Q: The target is a cyclophilin-like domain-containing protein from Weissella: MNVTMHLNLDSFEFELADSQVIDELVSKKKLKVTMLDHYGRLYEGDLAEAFSSDDLTTRDLVPGNLYYDIEDKRLVLPYELLKKMDKHYVHLAAAVDVEAFVAFLKQADQEIKLNCKL

The starting antibody Fv, numbered sequentially along each chain, is: VH: QVQLQQSGPRLVRPSQTLSLTCAISGDSITAGFAYQSWIRQSPSRGLEWLGRTLVNDEVRNDYAVSVKSRITVNPDTSRNQFTLQLNSVTPEDTALYYCAREVFIYIDGKETIKFYWGQGTLVTVSS VL: QSALTQPASVSGSPGQSITISCTGTSSDIGFRNYVNWYQQHPDKAPKVLLYEVSKRPSGVSSRFSGSKSGNTASLTISGLQAEDQADYHCSSYANKRTLVFGGGTKLTVL

Folding the sequences together gives this model.
Amino acid sequence: MNVTMHLNLDSFEFELADSQVIDELVSKKKLKVTMLDHYGRLYEGDLAEAFSSDDLTTRDLVPGNLYYDIEDKRLVLPYELLKKMDKHYVHLAAAVDVEAFVAFLKQADQEIKLNCKL
Amino acid sequence: QVQLQQSGPRLVRPSQTLSLTCAISGDSITAGFAYQSWIRQSPSRGLEWLGRTLVNDEVRNDYAVSVKSRITVNPDTSRNQFTLQLNSVTPEDTALYYCAREVFIYIDGKETIKFYWGQGTLVTVSS
Amino acid sequence: QSALTQPASVSGSPGQSITISCTGTSSDIGFRNYVNWYQQHPDKAPKVLLYEVSKRPSGVSSRFSGSKSGNTASLTISGLQAEDQADYHCSSYANKRTLVFGGGTKLTVL
Repeated sequence: MNVTMHLNLDSFEFELADSQVIDELVSKKKLKVTMLDHYGRLYEGDLAEAFSSDDLTTRDLVPGNLYYDIEDKRLVLPYELLKKMDKHYVHLAAAVDVEAFVAFLKQADQEIKLNCKL
Repeated sequence: QVQLQQSGPRLVRPSQTLSLTCAISGDSITAGFAYQSWIRQSPSRGLEWLGRTLVNDEVRNDYAVSVKSRITVNPDTSRNQFTLQLNSVTPEDTALYYCAREVFIYIDGKETIKFYWGQGTLVTVSS
Repeated sequence: QSALTQPASVSGSPGQSITISCTGTSSDIGFRNYVNWYQQHPDKAPKVLLYEVSKRPSGVSSRFSGSKSGNTASLTISGLQAEDQADYHCSSYANKRTLVFGGGTKLTVL
């Protein structure tokens, strides 16, 4: 299933992954998260509610993908490849146009506002 | 236990390249999520961040705008060290140069940063 | 000229609390949560006292605390001691990839 994610005034198409976290987010109909840059490598944003998950996790963050950080209960958008992180992430979605999306994140300011109708 | 040891010349002539080395002991330069940085200090300018390198799967560098056209930071994973090269130096580049390392780790349910600094190398740029 | 403004000097007596300010633009400080504070004794490398405005690395005394309001970050040293006499610097990530420093503050313990 593809959705349109709005990041500030720009929009990007994403393909949703098969996960319990994404199913719970879809049940809420809308996703609004303020995302802050984390040391020039990724954006992260706190969720109002924590989600429990039996989903498969990864310690690798691949640019162009959306993740849920289980330990810190945050959405994560990496724009650099980061392997063997000291935390666990659930994969939530993949950008359809990875190159354009990663370029947007690299050029964006400290704060981006993510809005999505699910 | 982790130490940063600096080496390099203390006198450089104008227009030449300043080259400094920072060796890491007690930890791997590729260990985890970590930045290796160069900072300099002078009486007239105070502390000035020059740039950093990240060595994870690929090398990623960020440089201060003021030196971006002249600076290169090169990691050497086989020797567990990183270098600063600053081209076309002038007397304004005279400063005490520090290397530094920031390691991001997850301890006790939260992300924590460990900070390490070299002892500094005073570099004079003069004829 | 430094991107961040600190007072050139502050002083206090043992046992008092003192505060050192670090002021910048909204883009340098106001929108940033990546303000660091450093202590530097003569002839020594800086030591990180605080990062991300108020977080203390392990081994740093709880007498050091930090806050930020608007475009100003503050370091507070409570229970001032003679060994606190040093230079203090602030830094912030001016954009997401570059770091800028304040001009430094000399703290004298009287």

A: All structures and binding outcomes here come from computation, not measurement.

Q: What do heavy R52M and N56R, both in CDR-H2, do in the first round?

A: They make a far poorer predicted binder, so the start remains the working design. Heavy R52 hydrogen-bonds to the backbone of target Y39, a bond methionine's side chain cannot donate. Heavy N56 rests against target L82 and bonds to the K83 backbone, whereas arginine bonds to the L81 backbone instead. Heavy L54 also loses its packing on target R41. Either mutation could be responsible.

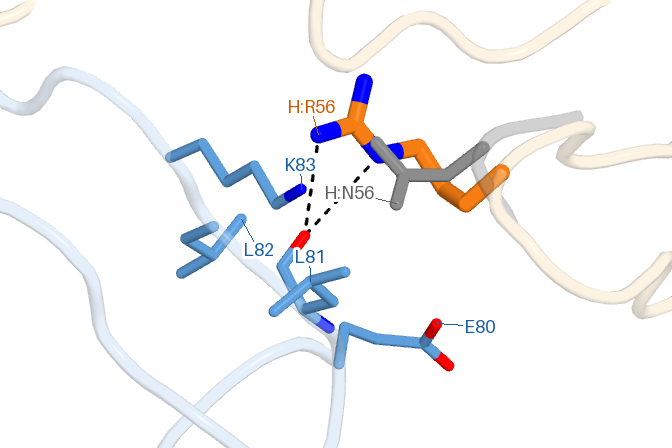
Heavy N56R near target E80, L81, L82 and K83, with the old binder laid onto the new pose, the old side chain gray, the new one orange and target residues blue. In every panel, a dashed line is a polar contact in that particular model; only those that persist from model to model count as bonds in the text.

Q: What about heavy F33I in CDR-H1 with light E52F in CDR-L2?

A: The pair ranks far worse and is dropped. Heavy F33 lies against target H38, R41 and M85, while light E52 packs against and hydrogen-bonds to target Y39. Isoleucine lacks the flat ring and phenylalanine the bonding oxygens, but the variant cannot be placed reliably, so these explanations are only inferences.

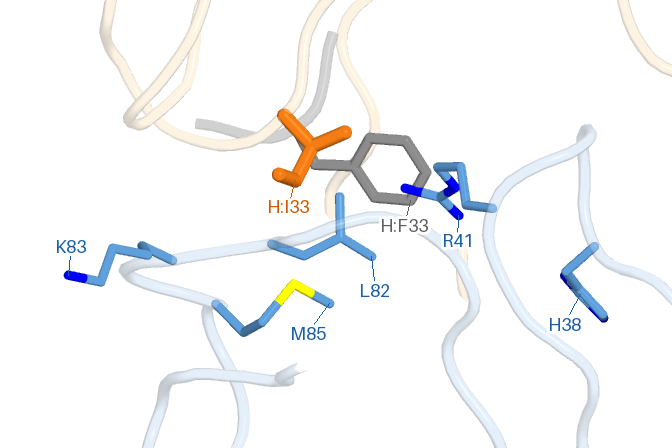
Heavy F33I with target H38, R41, L82, K83 and M85.

Q: And heavy D108G in CDR-H3 with light R97K in CDR-L3?

A: This ranks better, and both join the working design. Neither residue at heavy 108 holds a steady contact. Light R97 only grazes target G40 and Y79, whereas lysine settles against G40, despite the nearby positive charge of target R41. Light N33, Y93 and N95 gain backbone hydrogen bonds to target Q110, which may outweigh the bond heavy Y106 loses to target D86.

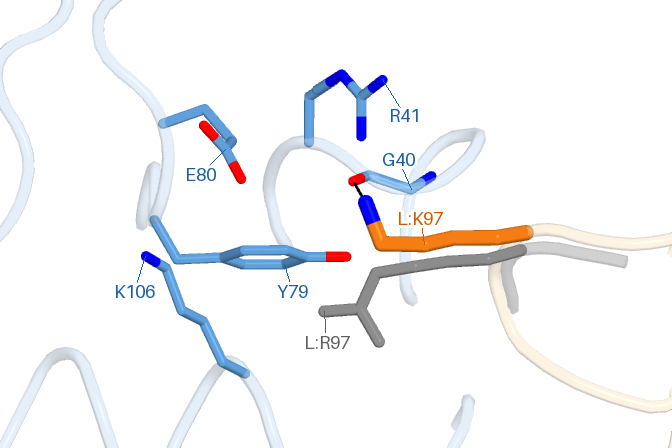
Light R97K among target G40, R41, Y79, E80 and K106.

Q: How do heavy N56D and, in CDR-L1, light R32Y fare?

A: They are expected to hurt badly, and neither stays. Heavy N56 touches target L82 and K83 and bonds to the K83 backbone, while light R32 forms a salt bridge with target D109. Aspartate lacks asparagine's hydrogen-bond donor, and tyrosine lacks arginine's charge. Either loss could matter, though there is no dependable model of the new contacts.

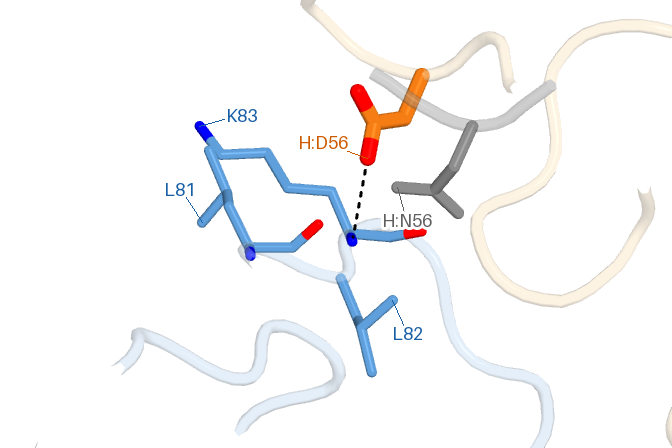
Heavy N56D beside target L81, L82 and K83.

Q: Suppose a round combines heavy R52N, heavy E111T in CDR-H3 and light R32L?

A: That ranks far worse, leaving the working design unchanged. Heavy R52 bonds to the target Y39 backbone, and heavy E111 and light R32 form salt bridges with target K87 and D109, respectively. The shorter, neutral replacements may sacrifice more than they gain by easing the repulsion of heavy R52 by target R41, and of heavy E111 by target E44 and D72. Where the variant sits is uncertain.

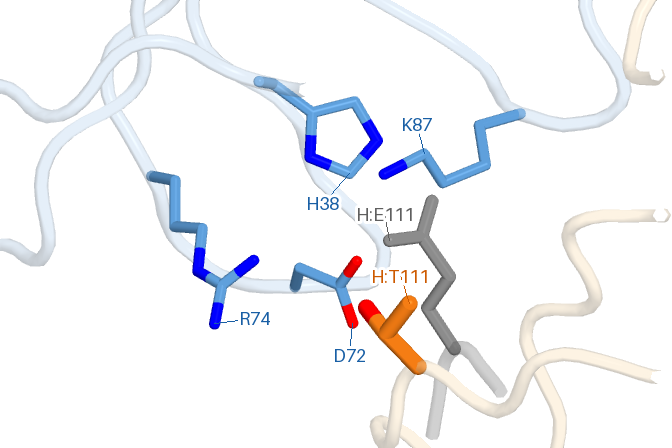
Heavy E111T near target H38, D72, R74 and K87, with the variant laid onto the earlier design's pose.

Q: What comes of heavy D57L in CDR-H2 and heavy I105T in CDR-H3?

A: A better predicted binder, which becomes the working design. Heavy D57 lies against target K83, while leucine packs against P63 and L81, a nonpolar patch that plausibly suits it. Heavy I105 only brushes target D86, and threonine makes no lasting contact. The binder also shifts: heavy F33 leaves target H38 and M85 and meets E80, and heavy Y35 bonds to the target G40 backbone. Leucine therefore cannot take sole credit.

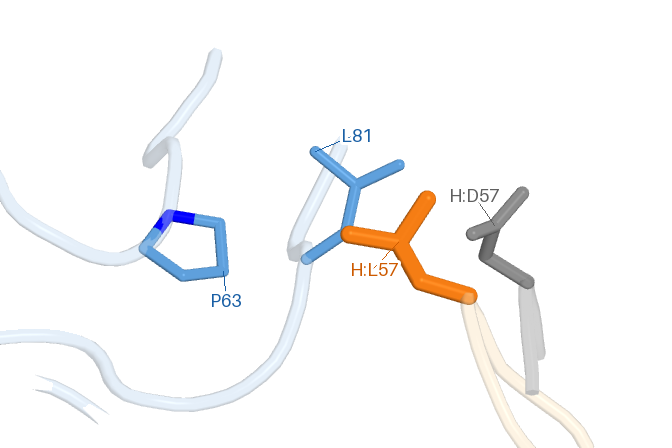
Heavy D57L with target P63 and L81, the old binder laid onto the new pose.

Q: How about heavy F33Q with heavy Y106H in CDR-H3?

A: The result ranks far worse and is set aside. The heavy F33 ring spans target R41, E80 and L82; of these, glutamine keeps only L82, adding a bond to the K83 backbone. Histidine at heavy 106 retains tyrosine's packing against target M85 and D86. The lost phenylalanine seems the likelier cause, though it is not tested alone.

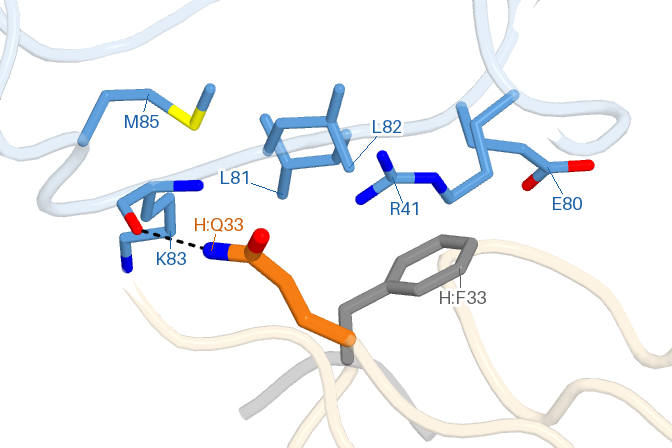
Heavy F33Q amid target R41, E80, L81, L82, K83 and M85.

Q: What happens with heavy L57V and E111H?

A: Predicted binding is far poorer, so neither is kept. The shorter valine touches target L81 and K83 but misses P63. Heavy E111 by now hydrogen-bonds to target H38 and pairs with the positive R41, whereas histidine merely skims target D72. The pose moves too, returning heavy F33 to target H38 and M85, which suggests the replaced residues help hold the newer arrangement.

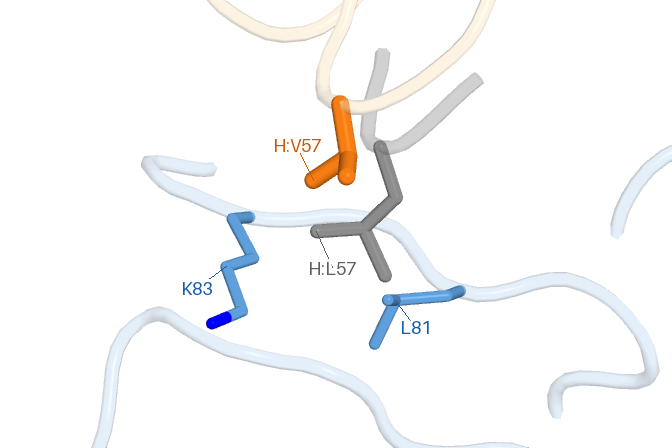
Heavy L57V near target L81 and K83, with the old binder laid onto the new pose.

Q: And heavy L57S with heavy K114E in CDR-H3?

A: They rank worse and are not carried forward. Small, polar serine hardly reaches target L81, where leucine covers both P63 and L81. Heavy 114 has no steady contact with either charge, so lost nonpolar packing is the simpler explanation, although the charge reversal could act indirectly.

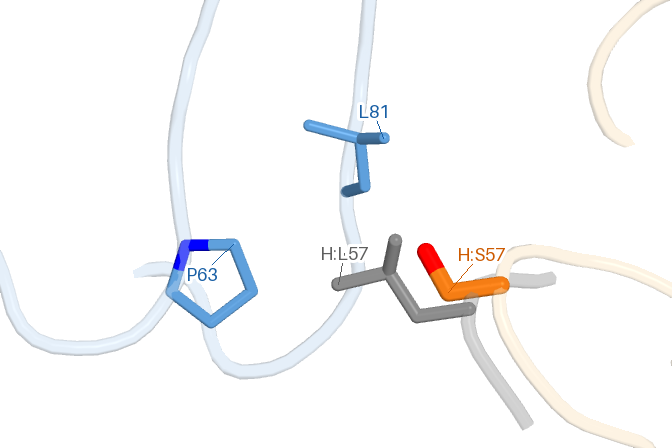
Heavy L57S beside target P63 and L81.

Q: What does a round of heavy G108D, light I29V in CDR-L1 and light T98S in CDR-L3 give?

A: These mutations are expected to help, and all enter the working design. Heavy G108 just brushes target D86, and the restored aspartate has no stable contact. Neither light position holds the target before or after, so direct contacts do not explain the gain. The loops may settle differently: light R32 gains a salt bridge with target E44, and light S27 a backbone bond to target Q110.

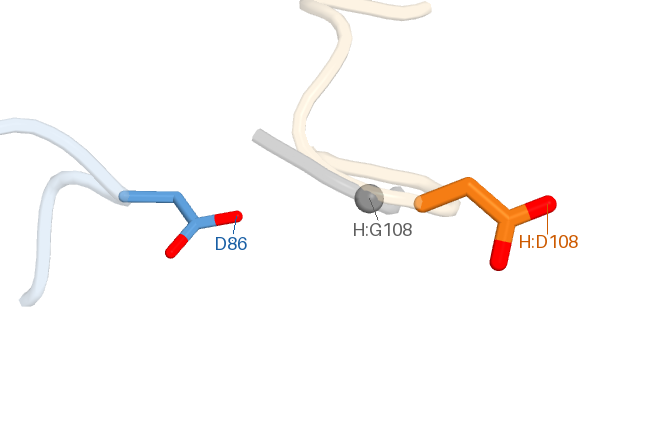
Heavy G108D and target D86.

Q: Where do heavy L57E, heavy T105V and light R32G lead?

A: To a poorer predicted binder, so the working design stands. Glutamate keeps target L81 but loses P63, and brings charge to a nonpolar patch. Light R32 lies against target L36, bonds to the D37 backbone and pairs with E44, all of which glycine gives up. Heavy 105 has no steady contact either way, making the other mutations the likelier causes.

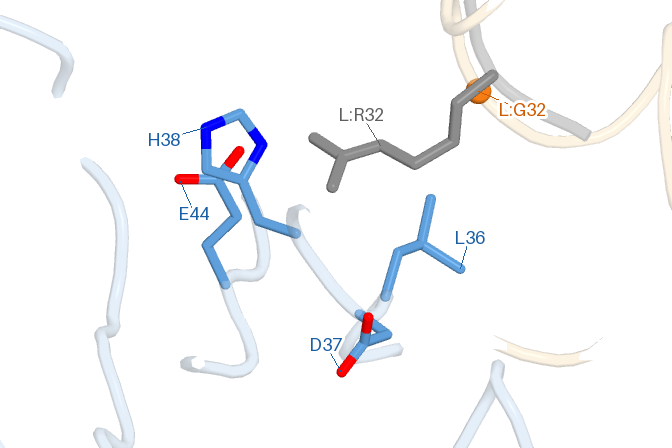
Light R32G with target L36, D37, H38 and E44.

Q: What about heavy Y35R in CDR-H1 with heavy Y106V?

A: This pair is expected to hurt greatly and is discarded. Heavy Y35 bonds to the backbone of target Y39 and G40, and heavy Y106 rests on target M85 and D86. Arginine might be repelled by target R41, and valine offers less packing surface, but the variant has no trustworthy pose to support either idea.

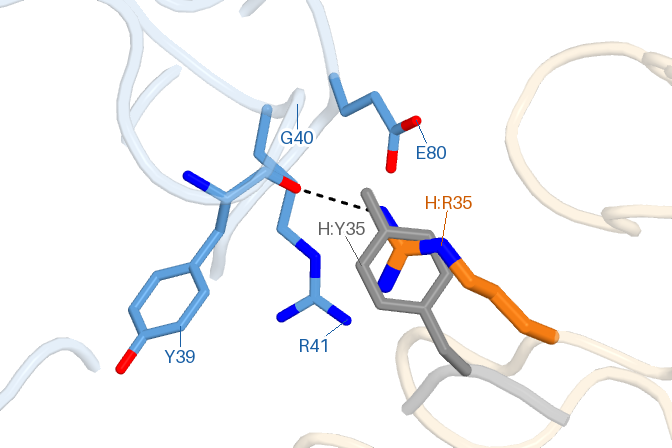
Heavy Y35R near target Y39, G40, R41 and E80.

Q: How does heavy G109K in CDR-H3 do with light Y93V in CDR-L3?

A: The variant ranks about the same and is not adopted. Lysine forms a salt bridge with target D86, which glycine scarcely touches, while valine loses the packing of light Y93 against target Y39. The gain and loss may cancel, or both may be small.

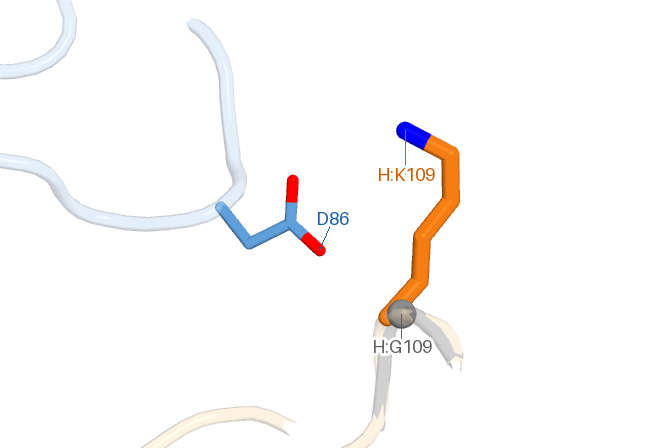
Heavy G109K beside target D86.

Q: And heavy Y106R with light K97Y?

A: Predicted binding is essentially unchanged, and the working design stays. Arginine keeps tyrosine's contact with target D86 and trades packing on M85 for bonds to the K84 and M85 backbone, but approaches the positive target R59. Tyrosine at light 97 gives up a bond to target Q107, lies against G40, Y79 and K106, and bonds to the K106 backbone. Heavy E111 also loses its bond to target H38. These exchanges appear to balance.

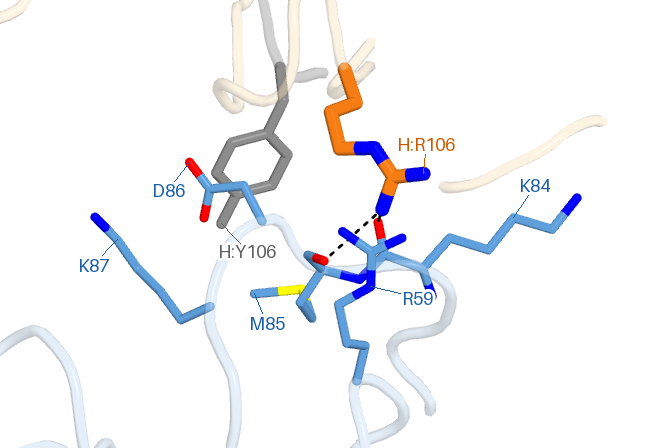
Heavy Y106R among target R59, K84, M85, D86 and K87.

Q: Which design is best overall?

A: The one carrying heavy D57L and I105T with light I29V, R97K and T98S, with heavy 108 back at aspartate. It ranks far better than the start, and its interface is confidently predicted.

Its sequence is: VH: QVQLQQSGPRLVRPSQTLSLTCAISGDSITAGFAYQSWIRQSPSRGLEWLGRTLVNLEVRNDYAVSVKSRITVNPDTSRNQFTLQLNSVTPEDTALYYCAREVFTYIDGKETIKFYWGQGTLVTVSS VL: QSALTQPASVSGSPGQSITISCTGTSSDVGFRNYVNWYQQHPDKAPKVLLYEVSKRPSGVSSRFSGSKSGNTASLTISGLQAEDQADYHCSSYANKKSLVFGGGTKLTVL

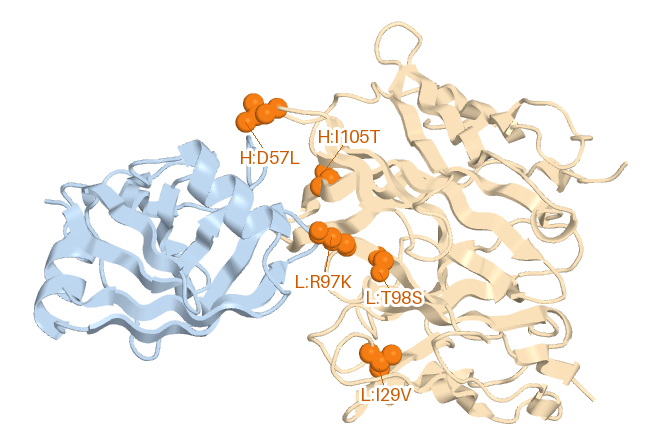
The whole final complex, with the target pale blue, the binder pale orange and side chains that differ from the start as orange spheres.

Q: What does this target want from a binder?

A: The predictions favor surrounding target Y39 with aromatic and nonpolar side chains, here heavy F104 and I113 and light Y34 and Y93, with hydrogen bonds from light E52 and heavy Y35. They also favor a ring at heavy 33 against target R41, E80 and L82, and leucine at heavy 57 reaching both target P63 and L81.

Complementary charges complete the modelled site: heavy E111 with target R41, heavy R60 with target E80, and light R32 with target E44. Light K96 bonds to target Y43 and the backbone of L105, K106 and A108, though it is never varied.

The predictions argue against shorter or polar residues at heavy 57, removing the rings at heavy 33 and 35, neutralizing heavy R52, heavy E111, light R32 or light E52, and putting a charge at heavy 56. Heavy 108 and 109 and light 93 and 97 look more tolerant. Because every round combines mutations, each single-position preference remains an inference.